A lone histidine sits among the leucines, isoleucines and methionines of a largely helical surface, interspersed with charged residues, on type I 3-dehydroquinate dehydratase from Apilactobacillus. This surface was the site for a 79-residue minibinder.

Target sequence: MIDVSKWQEEPTKIAVPITGKNQDEIKREVILINDSIDNIDLIEWRIDYIDDLSLSNLKKCNDIIRDIRIPLILTLRSIDEGGNEINDDYFKVLSQCIESLSFDILDVEIDRPFDINSLINQAHQHDIGVIISHHDLKHVLGEASMIDKFKLMENHHADIAKIAIMPTDEKDVLELINASLFAKQQLQIPLISMAMGEKGMISRIMPSHFGSSVSFGSLDKSSAPGQINVTDLRRIINLLR

Starting binder: MDDEFERLLRRLRRATDDEEIEELLIEMLRHLLRNPGSPHHLKFIIRAVKRLLKRRGFGGIFDDDFDFDDDDRRRRRRR

Structure prediction before any mutation:
């Protein structure tokens, strides 16, 4: 199993998503990742973008992605938390991926309507690390609730705890900062915390000051509002560290 | 604590060296995090970080509504 415990003390990792719908789009993303590989520490494969979730197609896509030899996060982001609607069962798809695919870390959403402990145990039995995650798109969490949710993720045996919020103002961003720094002192596992959108940009370019071990960049050649390419992101994070 | 933030703010307003600006921005953010800050202080730090990044050629990551352009008489007098 990848040892993520050291991430608490290491420089922030830069992750890039793969969101291709099929093998051809994923091949193109792999080329772009290889062109920028010095600025990328992690890949997050968002399989909620895949048109064909059959195990045969997922295995072929997995082989294409594994030609890149950096750690791979497999994520099925639910529509409730900002992902895409799929025709298949969340638990069934992820359970099959654990059994049949090669990847290093599984994302499991804390608020799924099934026993997530079974999925977490299965991942650990296959030497797969677990991110337990929550994406608060509707601003229902305050500072204390975020702290409680980080603790709950650790209590479910997460290897990494993740909270992302969509802020409406700077107060929301401050609440995330405070919750994350408090949780970092209390938890034994690394955190991923970020504020989404343009108002949350400071959390993505100064992640160590938020207590976050990972920030996400784009594969686009140029940065734009809300999308910082991995080359610029590395330079900016290093400048502001 | 507010006195320390105001001292750092005064230094930031006078700084022209990018390394000094960087050090001040990081120290001001650390200060904010240690003292439950206000949204006003965070807004100021965000504006100052945008200024630094624009000078370093990262202006394309910002919305065109850059508030420092509304600040005034300094822009006229620097020229």
């Amino acid at each position: 199993m990848i040892d993520v415990s050291k991430w608490q003390e290491e420089p922030t990792k830069i992750a890039v998503p793969i969101t291709g719908k099929n093998q051809d789009e994923i091949k193109r993303e792999v080329i772009l990742i290889n062109d920028s590989i010095d600025n990328i520490d992690l890949i997050e494969w968002r399989i909620d973008y895949i048109d064909d979730l059959s195990l045969s197609n997922l295995k072929k896509c997995n082989d294409i992605i594994r030609d890149i030899r950096i750690p791979l996060i497999l994520t099925l982001r639910s529509i409730d938390e900002g992902g895409n609607e799929i025709n298949d069962d969340y638990f069934k798809v992820l359970s099959q991926c654990i059994e049949s695919l090669s990847f290093d870390i599984l994302d499991v959403e804390i608020d799924r309507p099934f026993d997530i402990n079974s999925l977490i145990n299965q991942a650990h039995q296959h030497d797969i690390g677990v991110i337990i995650s929550h994406h608060d798109l509707k601003h229902v969490l305050g500072e204390a609730s975020m702290i409680d949710k980080f603790k709950l993720m650790e209590n479910h045996h997460a290897d990494i705890a993740k909270i992302a919020i969509m802020p409406t103002d700077e107060k929301d961003v401050l609440e995330l900062i405070n919750a994350s720094l408090f949780a970092k002192q209390q938890l034994q596992i690394p955190l991923i915390s970020m504020a989404m959108g343009e108002k949350g940009m400071i959390s993505r370019i100064m992640p160590s000051h938020f207590g976050s071990s990972v920030s996400f960049g784009s594969l686009d050649k140029s940065s734009a509002p809300g999308q910082i390419n991995v080359t610029d992101l590395r330079r900016i994070i290093n400048l502001l560290r | 604590m507010d006195d320390e933030f105001e001292r750092l703010l005064r230094r930031l307003r006078r700084a022209t060296d990018d390394e000094e600006i960087e050090e001040l921005l990081i120290e001001m953010l650390r200060h904010l995090l240690r003292n439950p800050g206000s949204p006003h202080h965070l807004k100021f730090i965000i504006r100052a970080v945008k200024r630094l990044l624009k000078r370093r050629g990262f202006g394309g990551i910002f919305d065109d509504d850059f508030d420092f352009d509304d600040d005034d008489r300094r822009r006229r007098r620097r020229r």

All structures and outcomes here came from computed predictions of the interface, not from measurement. Each step mutated the parent, meaning the best design up to that point, and was compared with it.

Step 1 paired L53E, in binder helix 3, with F62T in the following loop. Leu53 had rested on target Ile236, and Phe62 on target Met201. Predicted affinity decreased sharply, and no reliable pose emerged. A charge facing nonpolar surface, the missing ring, or both could have been responsible.

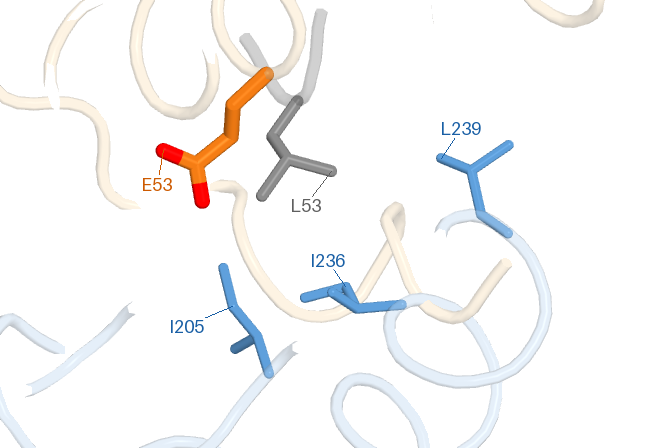
L53E, with the old side chain gray, the new one orange, and target Ile205, Ile236 and Leu239 blue. In every panel, a dashed line is a polar contact in that particular model; the text follows the consensus of the predictions, so the two can differ.

Step 2 made E22Q in helix 2, where the glutamate had lain against target Leu239. The result was a predicted gain, and the mutation was kept. Gln22 retained that contact and added a hydrogen bond to the Leu239 backbone, probably because an amide can donate to a carbonyl while a carboxylate cannot.

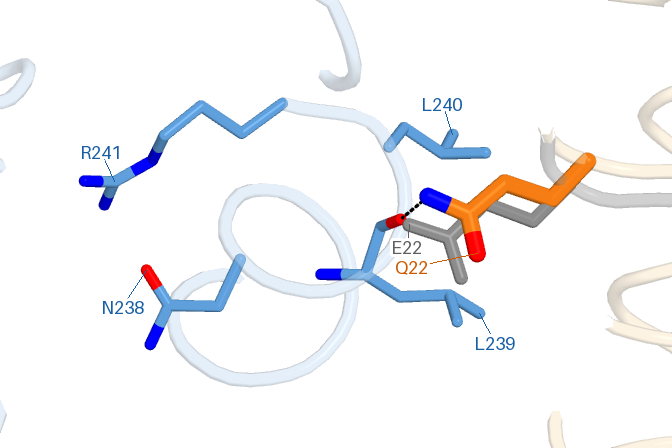
E22Q beside target Asn238, Leu239, Leu240 and Arg241.

Step 3 tried V49F in helix 3, at a valine that only grazed target Ile205, Met206 and Leu240. This was predicted to impair binding severely. The ring reached target Ile202, Met206 and Leu240, but binder Leu29 lost target His209, suggesting that the extra bulk pushed neighboring contacts apart.

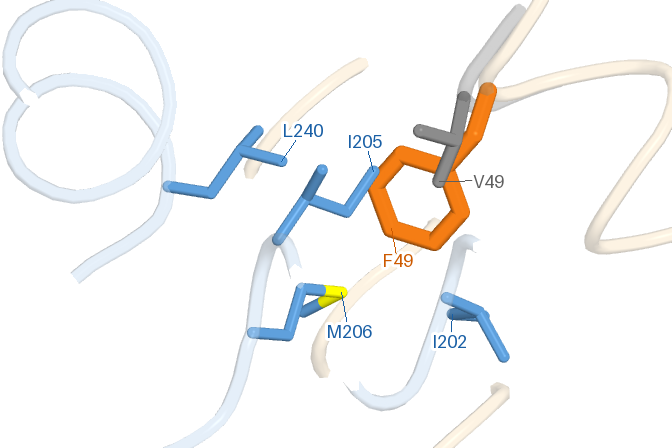
V49F among target Ile202, Ile205, Met206 and Leu240.

Step 4 introduced L42D in helix 3, replacing a leucine that touched target Val173 and Leu174. A large predicted loss followed, and the binder could not be placed with confidence. Aspartate is shorter and costly to strip of water, which likely made it a poor partner for these side chains.

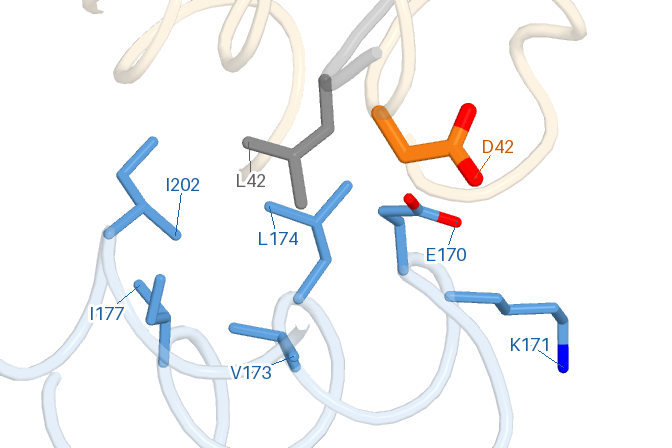
L42D near target Glu170, Val173 and Leu174.

In step 5, F66M changed a loop residue that had just brushed target Lys199. Predicted affinity was essentially unchanged, and the parent stayed. Met66 found no stable contact and binder Val61's predecessor, Ile61, left target Ser223, apparently at little cost.

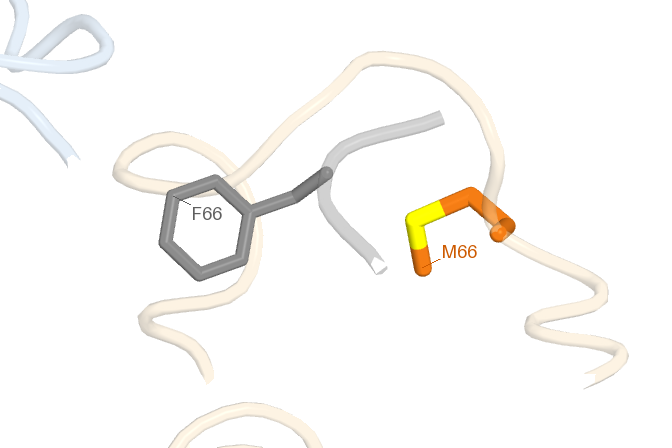
F66M, with no target residue near enough to draw.

Step 6 combined the loop mutations S38A and I61V. Ser38 had skimmed target Leu174, while Ile61 met target Met201, Ser223 and Ile228. Predicted affinity increased, and both were carried forward. Ala38 had no lasting contact, and Val61 held on to Ile228. Elsewhere, binder Asp18 gained target Leu239 and Gln22 gained target Arg241, while Leu33 left target Leu181. A small resettling of helix 2 may have helped, but neither mutation was tested alone.

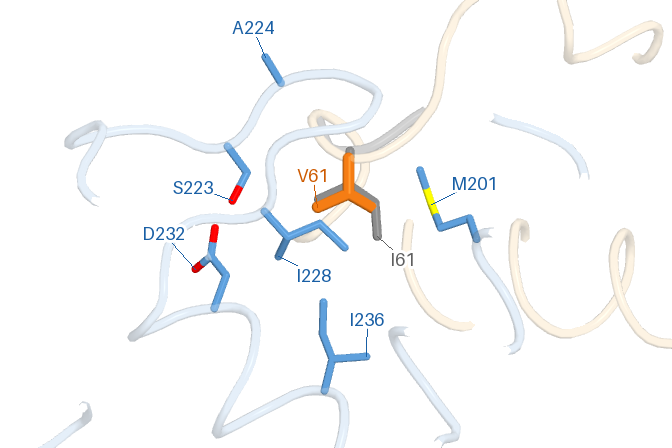
I61V beside target Met201, Ser223 and Ile228.

Step 7 joined L29I in helix 2 to D63S in the long loop after helix 3. Leu29 had leaned on target His209, and Asp63 had scarcely reached target Glu198 and Pro225. The pair was predicted to improve binding and entered the parent. Ile29 kept His209, while Ser63 lay against Pro225 and hydrogen-bonded to Glu198 through backbone and side chain. Removing a negative charge beside a glutamate plausibly helped, though L29I may have contributed.

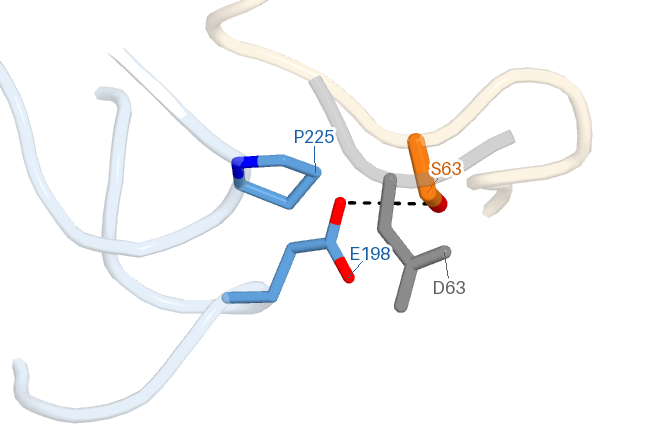
D63S with target Glu198 and Pro225.

Step 8 made L25D in helix 2 and R74H in helix 4. Leu25 had covered target Met206 and Leu240, whereas Arg74 had no regular target partner. The predicted loss was large. Neither new residue engaged the target, and binder Asp18 and Gln22 lost contacts near the target's C-terminus. Loss of the leucine's nonpolar packing was the likelier cause.

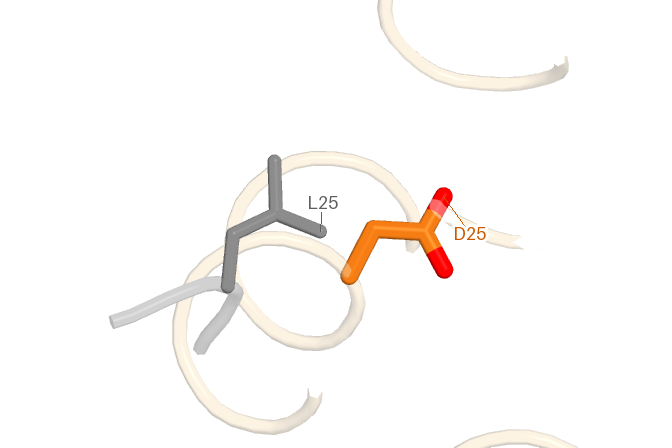
L25D, with no target residue within drawing range.

Step 9 tested L42M with F62Y. In the parent, Leu42 touched target Glu170 and Val173, and Phe62 touched target Met201 and Ile205. Predicted affinity decreased steeply. The binder shifted, with Met42 now against target Glu170, Leu174 and Ile202, Tyr62 lacking steady contact, and binder Ile29 and Ile46 losing their partners. The hydroxyl may have suited the nonpolar patch poorly, or methionine may have reseated helix 3.

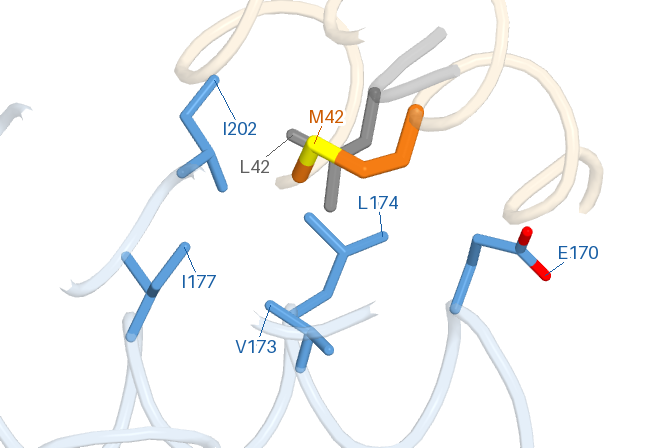
L42M near target Glu170, Val173, Leu174 and Ile202.

Step 10 brought D18V in helix 2 together with F58K in the long loop. Asp18 had contacted target Leu239, and Phe58 had nestled against target Asp232, Arg235 and Ile236. The combination was predicted to impair binding greatly, leaving no dependable pose. Lysine probably could not replace the ring's broad packing surface, although D18V could share the blame.

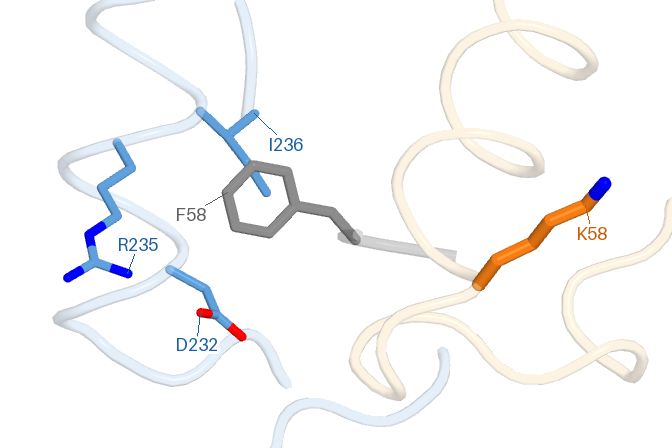
F58K beside target Asp232, Arg235 and Ile236.

Step 11 changed that same phenylalanine alone, with F58L. Predicted affinity decreased. Leu58 still reached target Asp232, Arg235 and Ile236, while binder Leu52 gained target Leu239 and Val49 lost target Leu240. A flat ring may cover this patch more fully than a branched chain.

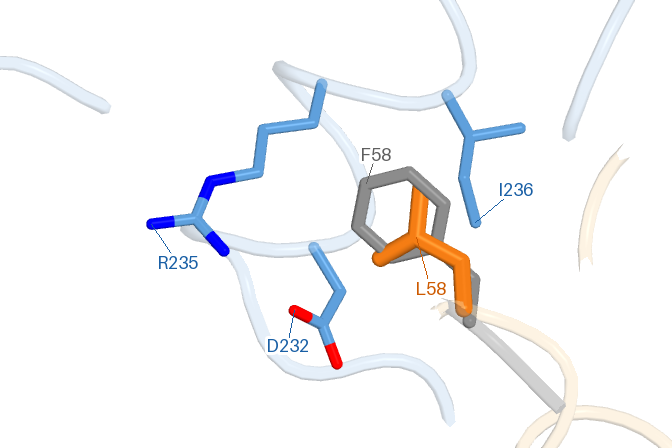
F58L against target Asp232, Arg235 and Ile236.

Step 12 repeated F58L and added L25H, at the leucine lying on target Met206 and Leu240. This gave a large predicted loss. Leu58 kept the same partners, but His25 made no persistent contact, and binder Asp18 and Gln22 again lost interactions. Since F58L alone cost less, the more polar residue at 25 likely added the damage.

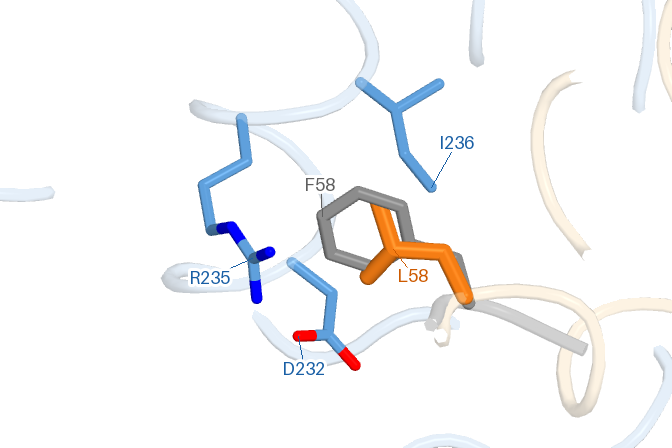
F58L in the double mutant, with target Asp232, Arg235 and Ile236.

In step 13, L25F accompanied I46V in helix 3. Leu25 had faced target Met206 and Leu240, and Ile46 target Ile202. Predicted binding held about level, and neither was kept. Both replacements preserved those contacts, suggesting some freedom in size among hydrophobic residues, though opposing effects could have cancelled.

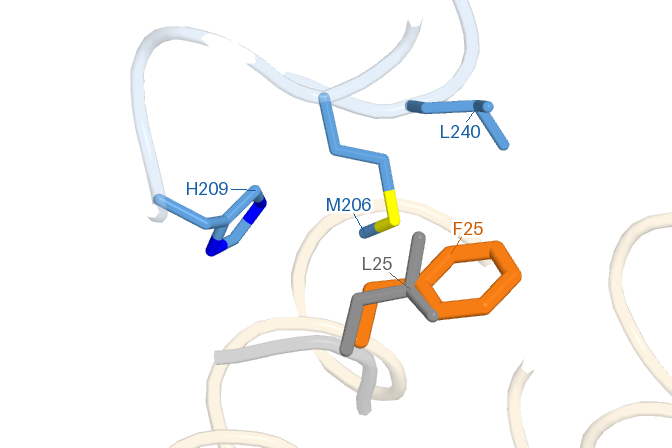
L25F near target Met206, His209 and Leu240.

Step 14 made the loop mutations S63H and F66W. Ser63 had hydrogen-bonded to target Glu198 and touched Pro225, and Phe66 by now lay on target Glu198 and Lys199. Predicted affinity hardly moved, so the parent remained. His63 kept only Pro225, and Trp66 had no consistent contact. The contacts did not explain why this cost so little.

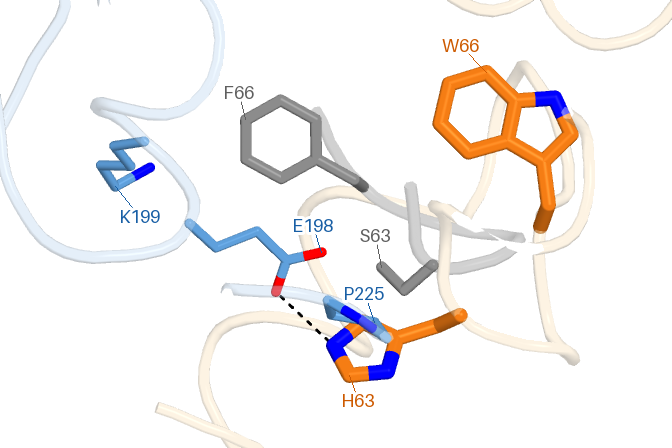
S63H and F66W with target Glu198, Lys199 and Pro225.

Step 15 paired F58H, at the ring against target Asp232, Arg235 and Ile236, with S63T, at the serine bonded to target Glu198. A heavy predicted loss resulted, with no trustworthy pose. As position 63 had tolerated histidine, the smaller, more polar ring at 58 was the stronger suspect.

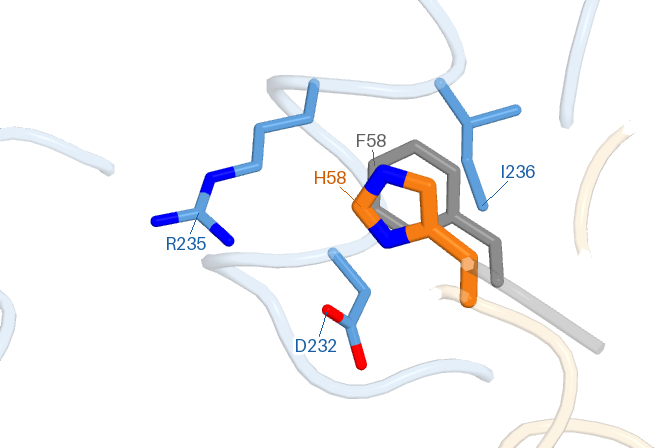
F58H beside target Asp232, Arg235 and Ile236.

Step 16 combined I46V, facing target Ile202, with F58D, facing target Asp232, Arg235 and Ile236. Predicted affinity decreased drastically, and the binder's placement became uncertain. I46V had been tolerated alongside L25F, which pointed to Asp58, lacking a ring and possibly repelled by Asp232.

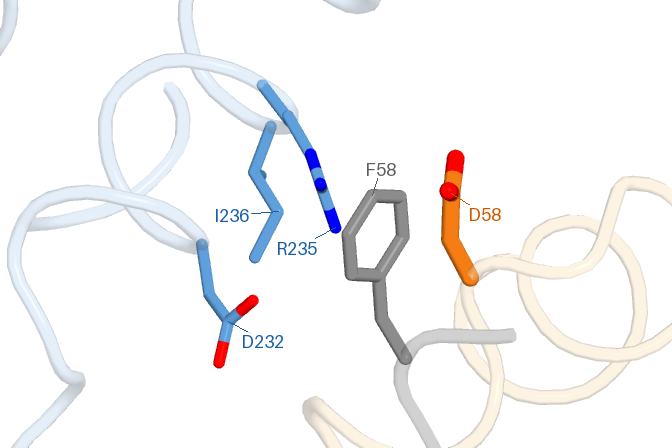
F58D near target Asp232, Arg235 and Ile236.

Step 17 coupled L53E with the loop mutation F68I. Leu53 had sat on target Ile236 and Leu240, and Phe68 on target Glu170 and Lys199. Together they were predicted to impair binding severely, and no credible pose was found. The echo of step 1 implicated a charge against nonpolar surface, although L53E was never isolated.

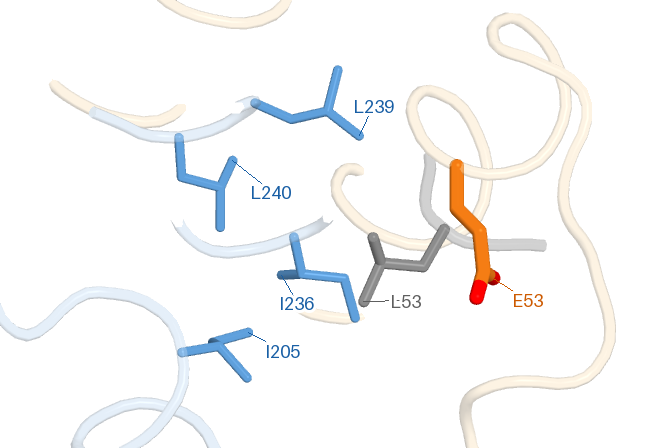
L53E among target Ile205, Ile236, Leu239 and Leu240.

The best design came from step 7 and carried E22Q, L29I, S38A, I61V and D63S. It showed a large predicted gain over the start, with a confidently modelled interface.

Final binder: MDDEFERLLRRLRRATDDEEIQELLIEMIRHLLRNPGAPHHLKFIIRAVKRLLKRRGFGGVFSDDFDFDDDDRRRRRRR

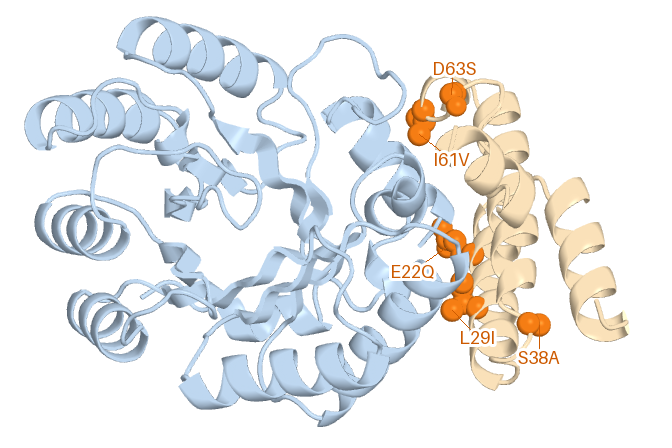
The final complex, with the target pale blue, the binder pale orange and side chains that differ from the start as orange spheres.

The predictions favored a hydrophobic binder face: Leu25 on target Met206 and Leu240, Leu42 by target Val173, Leu53 on target Ile236 and Leu240, and Phe62 on target Met201 and Ile205, though much of this evidence came from paired mutations. Phenylalanine was preferred at binder position 58, against target Asp232, Arg235 and Ile236, and the small valine at 49. Around that core, they favored neutral residues in place of acids: glutamine at 22 to bond with the target backbone and, less certainly, serine or histidine at 63 beside target Glu198. Binder position 66 was permissive. They disfavored charge at 25, 42, 53 and 58, histidine at 25 or 58, a bulky ring at 49, and possibly a hydroxyl at 62.